Interviewer: The target is a SAV-6107-like HEPN domain-containing protein from Actinomycetes.

Target sequence: MSAAPSHPYPATPSPPLRPRRHVPPSATVMELLDRAQASLLYASQADQVGERYVLAHLAGLRAAAAVLAARTTPARSSRPRSVWEVLPTLAPELTEWAVFFAASARQRAAVERGDRVLPAREADDLVRQAEAFIEVVQDALGVPRTFVRPDYLAPVTPLARHAGR

Starting minibinder: SPSAEAPEDLYEFLRAVGAFIEENPSAKENDAALRSFARSLGADEDDIDFAIAFVRAFKSPEEGEEHVSRFIRRR

A model of the two together, with the target as the first chain:
Amino acid sequence: MSAAPSHPYPATPSPPLRPRRHVPPSATVMELLDRAQASLLYASQADQVGERYVLAHLAGLRAAAAVLAARTTPARSSRPRSVWEVLPTLAPELTEWAVFFAASARQRAAVERGDRVLPAREADDLVRQAEAFIEVVQDALGVPRTFVRPDYLAPVTPLARHAGR
Amino acid sequence: SPSAEAPEDLYEFLRAVGAFIEENPSAKENDAALRSFARSLGADEDDIDFAIAFVRAFKSPEEGEEHVSRFIRRR
Repeated sequence: MSAAPSHPYPATPSPPLRPRRHVPPSATVMELLDRAQASLLYASQADQVGERYVLAHLAGLRAAAAVLAARTTPARSSRPRSVWEVLPTLAPELTEWAVFFAASARQRAAVERGDRVLPAREADDLVRQAEAFIEVVQDALGVPRTFVRPDYLAPVTPLARHAGR
Repeated sequence: SPSAEAPEDLYEFLRAVGAFIEENPSAKENDAALRSFARSLGADEDDIDFAIAFVRAFKSPEEGEEHVSRFIRRR
């Protein structure tokens, strides 16, 4: 059963009353989304749980960067200290995602310092959340999906990684 | 100058990385150089990864600086 039949996402175009930045998503935005997809792919293939987590987080980070590259107005916040504080000001519809990835950033720091060993489930969950976030960002920016999740491993968690190799 | 060593917000940090690339164009493709510079500013890994991805994606340092300038200056 390969495809959930459609999700008819009716495009309800808003009148284009405001000037847009160019024609839609610049090469910069597309490159950031491509890099997000690449990091997601690397995460799904990573054997080490900590590496998987960090790569999945990086995928989310690069997707957020694409939003920042695409949306420069209106920005009136003070001096944000991280991308996760900027994101809601540019894309309020992504506020819950910003909260989620801000928490992930704190855990990433502990993982990279070696202070934390994560269960594989947490890394796998972040891979799924990063994938979902990339899709939401693509929708928000009006970008057609340029990377389709291949079916070759999509429905499977690497259940039996034999002996870590 | 003492206050230049630690950017206080993300926009200052992005601007510093962009300026570094403008002064050292080959650094745009040199992960070690970018990370070393960014760490010297006191950034954590999340900000470093974000800044490298963000400023590297622009076609030229000029485009990146213009975008950041407009982004920060803006309402």

All structures and binding effects here are computed predictions, plausible perhaps, but not measured.

The first variant is R56Q. What does the binder's Arg56 touch, and what comes of replacing it?

Designer: Arg56, in helix 4, has no stable partner on the target. With glutamine, predicted affinity is higher. Gln56 hydrogen-bonds to the target's Arg35, probably because a neutral amide can approach a positive side chain that would repel another arginine. This becomes the best design so far.

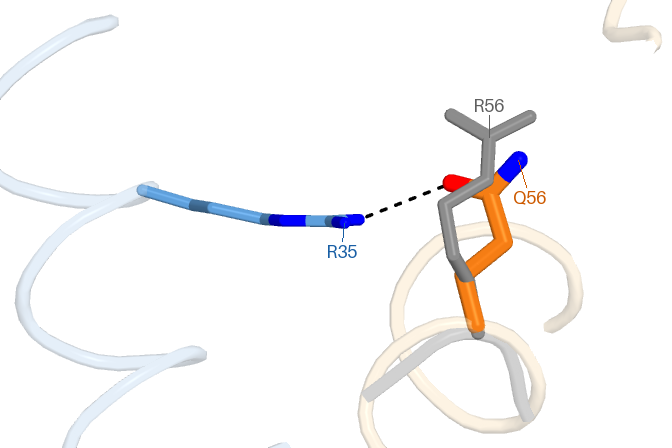
R56Q beside the target's Arg35, with the old side chain in gray, the new one in orange and the target in blue. Throughout, dashed lines are the polar contacts of just the one model drawn; the text counts only contacts that most of the models share.

Interviewer: What about A57L, next door?

Designer: The binder's Ala57 rests against the target's Leu32 and makes a backbone hydrogen bond with its Thr28. The variant is a much poorer predicted binder, so alanine stays. Leucine reaches the target's Glu31, Leu32 and Arg35, but the bonds to its Thr28 and Arg35 disappear. The larger side chain may keep the helix from settling close.

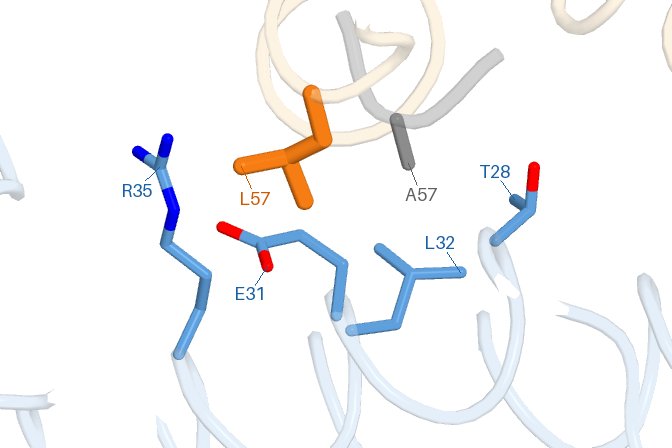
A57L with the target's Thr28, Glu31, Leu32 and Arg35.

Interviewer: How does H67R fare, in the binder's helix 5?

Designer: His67 hydrogen-bonds to the target's backbone at Leu68 and lies against its Ala69 and Thr72. Predicted affinity is lower with arginine. It bonds to the backbone of the target's Ala69 instead and loses the packing, which suggests that a compact ring fits better than a long, flexible chain.

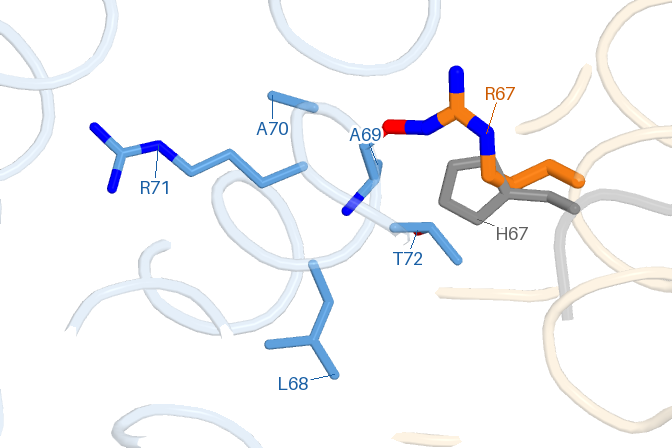
H67R with the target's Leu68, Ala69 and Thr72.

Interviewer: And H67Q?

Designer: It replaces the same histidine, with its backbone bond and packing, and also gives a poorer predicted binder. Glutamine only grazes the target's Ala69, and the binder's Phe71 loses the target's Thr72 and Leu90. Hydrogen-bonding ability alone seems insufficient here, and His67 remains.

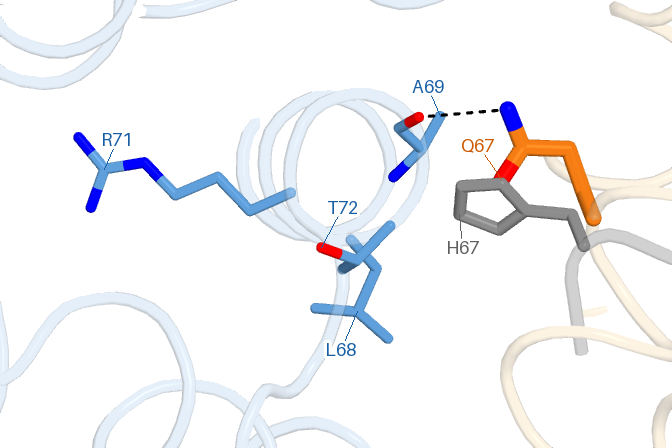
H67Q near the target's Leu68, Ala69, Arg71 and Thr72.

Interviewer: What happens with K59P?

Designer: Lys59 sits in the binder's loop after helix 4, without lasting target contact. Proline gives higher predicted affinity. It merely brushes the target's Thr28, but the binder's Leu10, Phe58 and Phe71 gain contacts with the target's Pro80, Ala69 and Arg71, respectively. Proline restricts the backbone, so it may steady the loop in a useful shape. K59P joins R56Q in the best design so far.

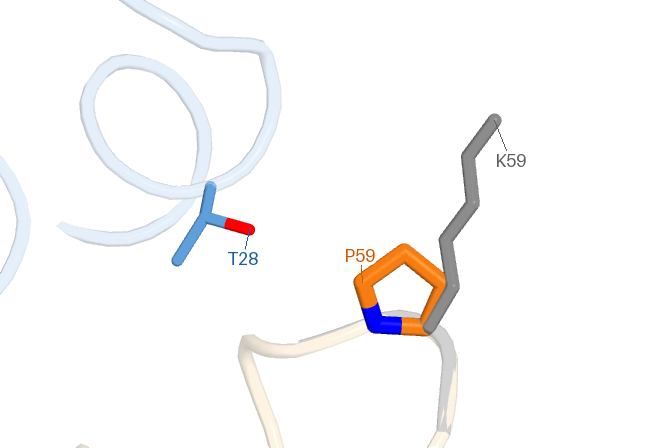
K59P and the target's Thr28.

Interviewer: What does R70L do?

Designer: The binder's Arg70, in helix 5, leans on the target's Thr72. Predicted affinity is lower, and the mutation is dropped. Leucine finds no regular partner, and the binder's Phe58 parts from the target's Ala69. Arginine's reach probably matters at this edge of the interface.

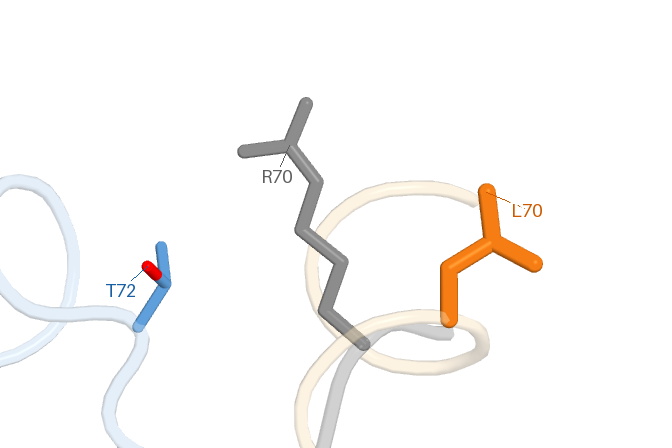
R70L and the target's Thr72.

Interviewer: How about D9E+Y11R+E45D+F71Y?

Designer: The binder's Asp9, in the loop before helix 1, forms a salt bridge with the target's Arg79, and Tyr11, in that helix, touches the target's Pro80 and Val86. Glu45 in binder helix 4 skims the target's Arg108 and Glu112, while Phe71 in binder helix 5 nestles among the target's Leu68, Arg71, Thr72 and Leu90.

This is a far poorer predicted binder. Its placement on the target is too uncertain to read new contacts, so no single mutation can be blamed. None is kept.

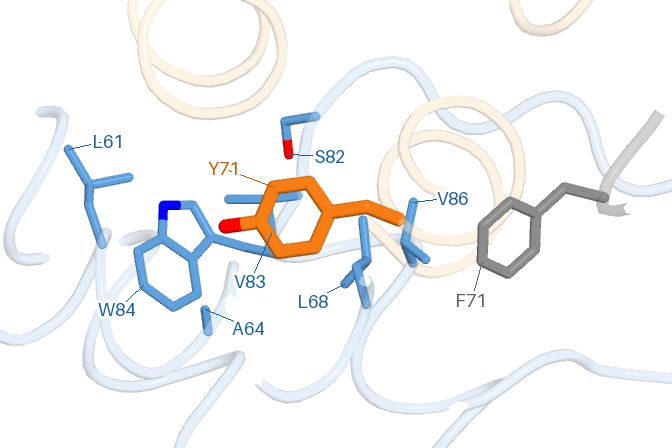
F71Y, with the variant laid onto the earlier design's pose, among the target's Leu61, Leu68, Val83 and Val86.

Interviewer: And D9T by itself?

Designer: Asp9 again starts in its salt bridge with the target's Arg79. Predicted affinity is much lower. Threonine still touches that arginine but cannot pair with its charge, and the binder's Leu10 and Tyr11 both lose packing against the target's Pro80. The salt bridge probably helps position this segment in this design, so the variant is set aside.

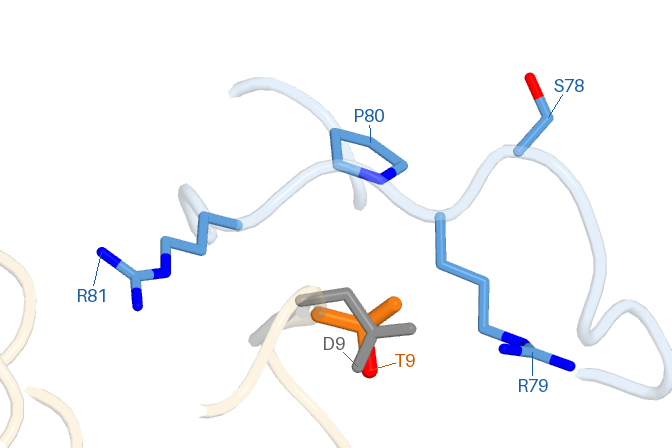
D9T beside the target's Ser78, Arg79, Pro80 and Arg81.

Interviewer: What comes of D9T+L10F+E22L+R75Q?

Designer: Besides Asp9 and its salt bridge, this changes the binder's Leu10, in helix 1, which contacts the target's Pro80, Ser82 and Val83 and shares a backbone hydrogen bond with that proline. The binder's Glu22, also in helix 1, and its terminal Arg75 have no consistent target contacts.

The variant is a better predicted binder, and all four mutations enter the best design so far. Phe10 keeps leucine's contacts and adds the target's Val86. Gln75 makes a backbone hydrogen bond with the target's Ser77 and, like Thr9, touches the target's Arg79. Leu22 stays out of the interface. Elsewhere, the binder's Asp47 gains packing against the target's Ser82. Since D9T alone is harmful, the other mutations apparently compensate, perhaps through the broader ring and the attached tail, but their shares cannot be separated.

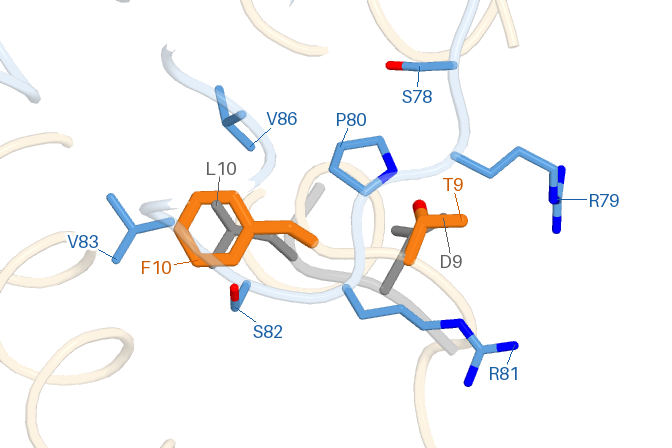
L10F and D9T with the target's Arg79, Pro80, Ser82, Val83 and Val86.

Interviewer: What about S26E+H67M+R74L+Q75R?

Designer: The binder's Ser26, in helix 2, is off the interface. Its His67 now bonds to the target's backbone at Leu68 and Arg71. Its Arg74 lies along the target's Thr73 and Pro74 and, like its Gln75, makes a backbone hydrogen bond with the target's Ser77.

Predicted affinity is far lower, so none carries forward. Glu26 and Met67 make no settled contact, Leu74 retains only the target's Pro74, and Arg75 just brushes that loop. Losing the hydrogen bonds plausibly loosens this end of the binder, though no mutation is isolated.

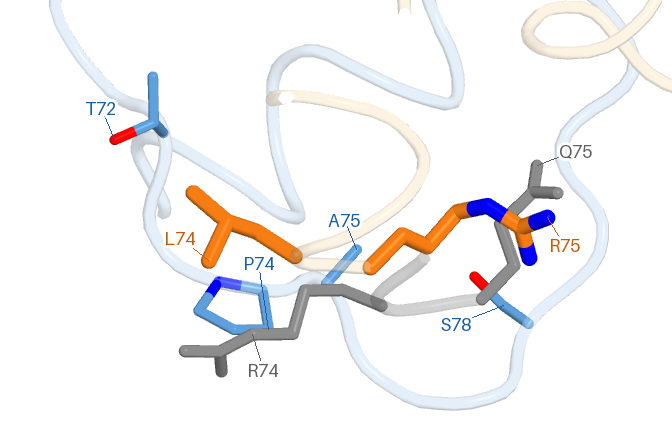
R74L and Q75R, with the old binder laid onto the new pose, near the target's Thr72, Pro74, Ala75 and Ser78.

Interviewer: How does Y11I turn out?

Designer: The binder's Tyr11 now spans the target's Leu68, Pro80 and Val86. Isoleucine makes a poorer predicted binder. It holds none of those contacts, so a short, branched side chain probably cannot cover the distance that the ring does, despite being hydrophobic.

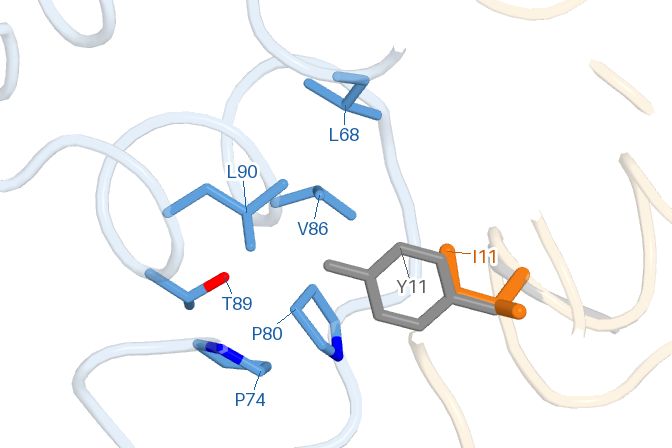
Y11I with the target's Leu68, Pro80 and Val86.

Interviewer: And Y11N?

Designer: The same tyrosine leaves the same nonpolar patch, and predicted affinity is much lower. Asparagine also fails to engage, and the binder's Phe50 and Phe54 lose the target's Ala64 and Ala65, respectively. Being both short and polar likely makes it less suitable still. Tyr11 stays.

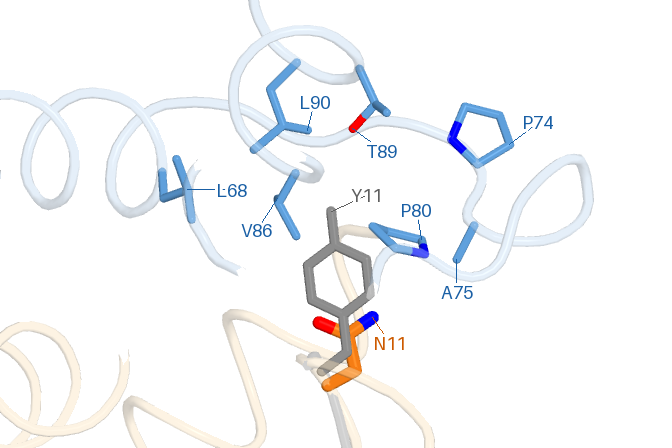
Y11N near the target's Leu68, Pro74, Pro80 and Val86.

Interviewer: What happens with E45L+D47E+A53I+Q75R?

Designer: In binder helix 4, Glu45 has a backbone hydrogen bond with the target's Arg108, Asp47 touches the target's Ser82 and bonds to its Val83 backbone, and Ala53 lightly meets the target's Leu32 and Arg62. At the binder's tail, Gln75 holds the target's Ser77 and Arg79.

The result is a much poorer predicted binder and is discarded. Leu45 packs against the target's Arg108 and Glu112, and Ile53 against its Leu61 and Arg62, but Glu47 and Arg75 lose their predecessors' contacts. The binder's Asp46 also loses its salt bridge to the target's Arg108. The added packing apparently cannot repay the lost polar interactions.

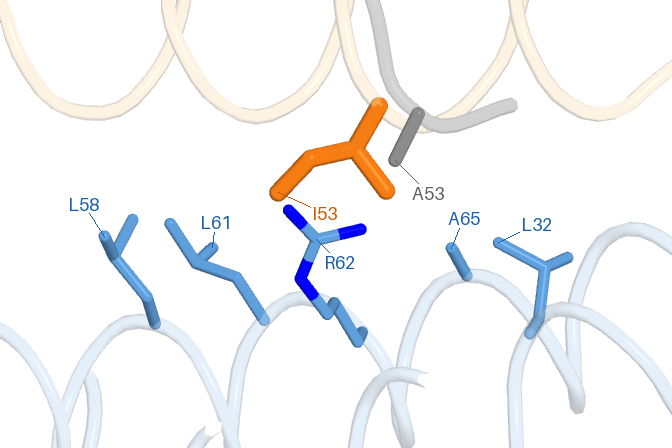
A53I among the target's Leu32, Leu58, Leu61, Arg62 and Ala65.

Interviewer: What does E8F do?

Designer: Glu8, in the binder's opening loop, forms a salt bridge with the target's Arg79. Predicted affinity is about the same, and Glu8 is retained. Phenylalanine only grazes the target's Arg81, so that salt bridge seems to contribute little.

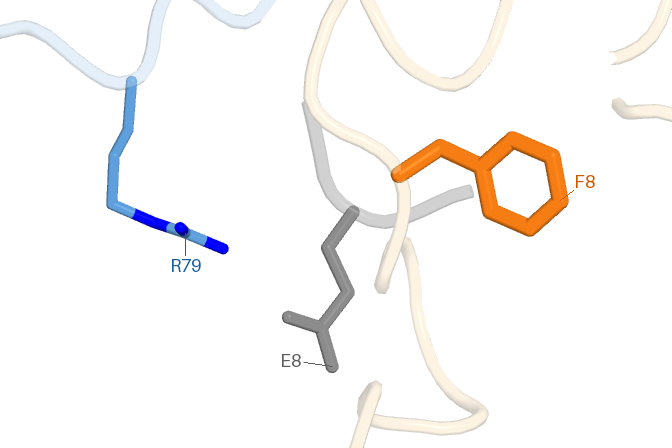
E8F and the target's Arg79.

Interviewer: And D47E on its own?

Designer: The binder's Asp47 sits against the target's Ser82 and bonds to its Val83 backbone. With glutamate, predicted affinity is far lower. Both contacts vanish, leaving a faint touch on the target's Arg81. The charge is unchanged, so the extra methylene probably carries the carboxylate past its partner. This mutation could by itself explain the earlier combination containing it. Asp47 stays.

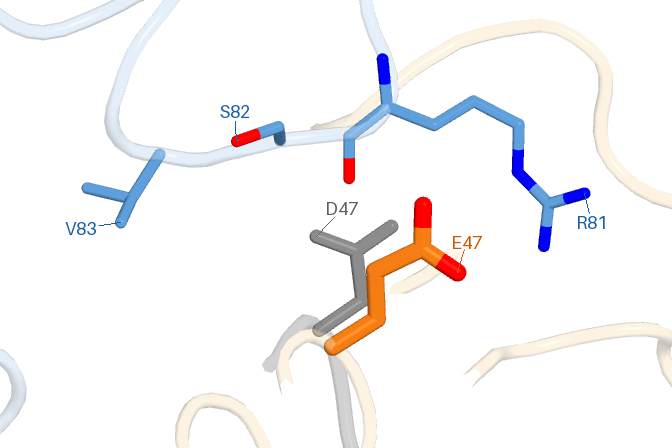
D47E with the target's Arg81, Ser82 and Val83.

Interviewer: How about E45A?

Designer: The binder's Glu45 has that backbone hydrogen bond with the target's Arg108. The variant is a comparable predicted binder and is not adopted. Alanine loses the bond and scarcely meets the target's Arg108 and Glu112, suggesting that this position bears little load.

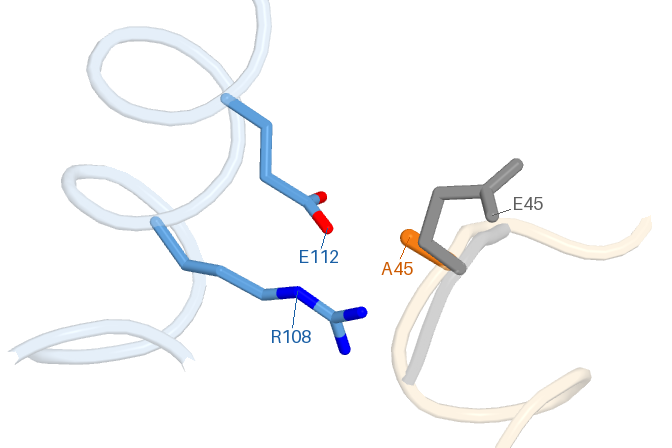
E45A beside the target's Arg108 and Glu112.

Interviewer: What about D46P?

Designer: Asp46, in binder helix 4, hydrogen-bonds to the target's His57 and Trp84, pairs with its Arg108, and touches its Leu61 and Ala105. Predicted affinity is lower with proline, so aspartate remains. Proline still rests against the target's His57 and Arg108, but the hydrogen bonds and salt bridge are gone, which likely explains the decline.

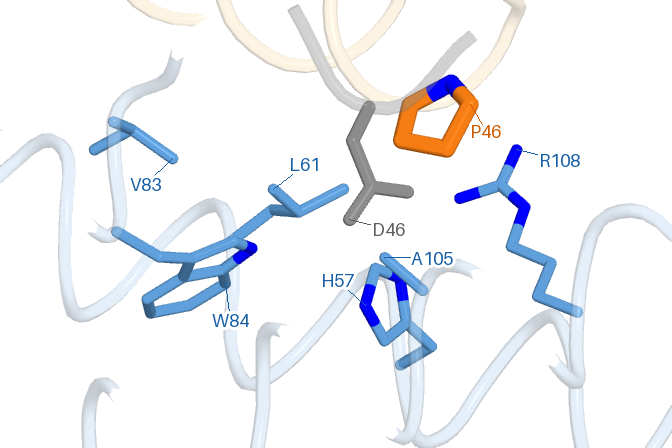
D46P among the target's His57, Trp84, Ala105 and Arg108.

Interviewer: And T9S?

Designer: The binder's Thr9 lies against the target's Arg79. Predicted affinity is essentially unchanged, and threonine is kept. Serine makes only glancing contact with the target's Arg79 and Pro80, so threonine's methyl group appears dispensable.

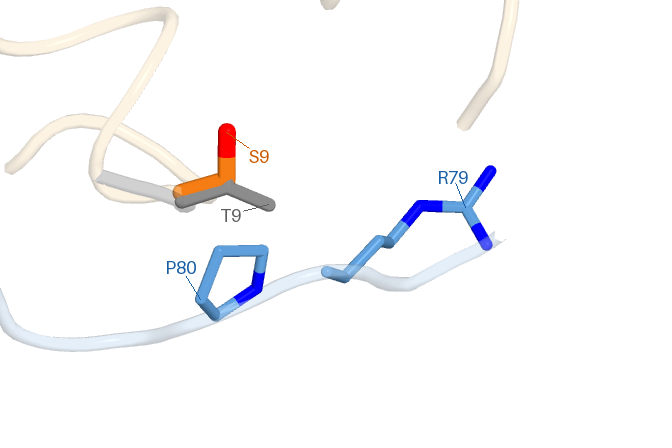
T9S with the target's Arg79 and Pro80.

Interviewer: Which design is best overall?

Designer: The one carrying D9T+L10F+E22L+R56Q+K59P+R75Q. It is a far better predicted binder than the starting design, and its interface is modelled with confidence.

Final sequence: SPSAEAPETFYEFLRAVGAFILENPSAKENDAALRSFARSLGADEDDIDFAIAFVQAFPSPEEGEEHVSRFIRRQ

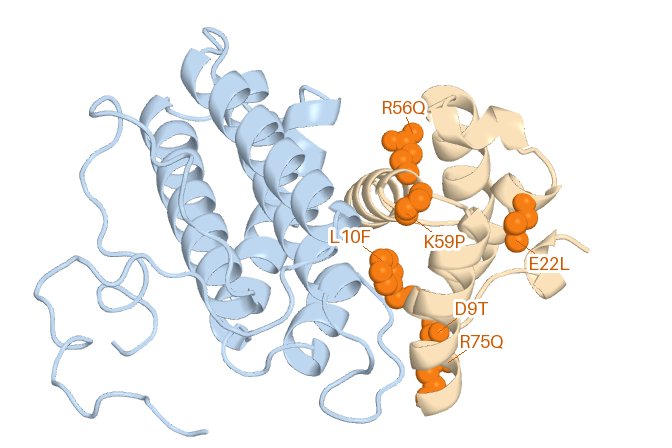
The whole final complex, with the target in pale blue, the binder in pale orange and the side chains that differ from the start as orange spheres.

Interviewer: What does this target want from a binder?

Designer: The predictions favor aromatic rings over its nonpolar surface. The binder's Phe50, Phe54 and Phe71 gather around the target's Leu68, though none is varied alone. Its Phe10 and Tyr11 cover the target's Pro80 and Val86, and both smaller replacements at position 11 lower predicted affinity.

Around that core, they favor precisely sized polar groups: binder Asp46 facing the target's His57, Trp84 and Arg108, and binder Asp47 and His67 bonding to the target's backbone. The binder's Asp49 also pairs with the target's Arg108. Elsewhere on the binder, they prefer a small alanine at 57, proline at 59, arginine at 70 and neutral glutamine at 56, although that glutamine's hydrogen bond does not persist in the final model. Arg74 and Gln75 appear to secure the binder's tail.

Binder positions 8 and 45 tolerate the single mutations tried, and serine can replace threonine at 9. The predictions argue against adding bulk at 57, lengthening Asp47, removing the carboxylate at 46, or giving up the rings at 11 and 67.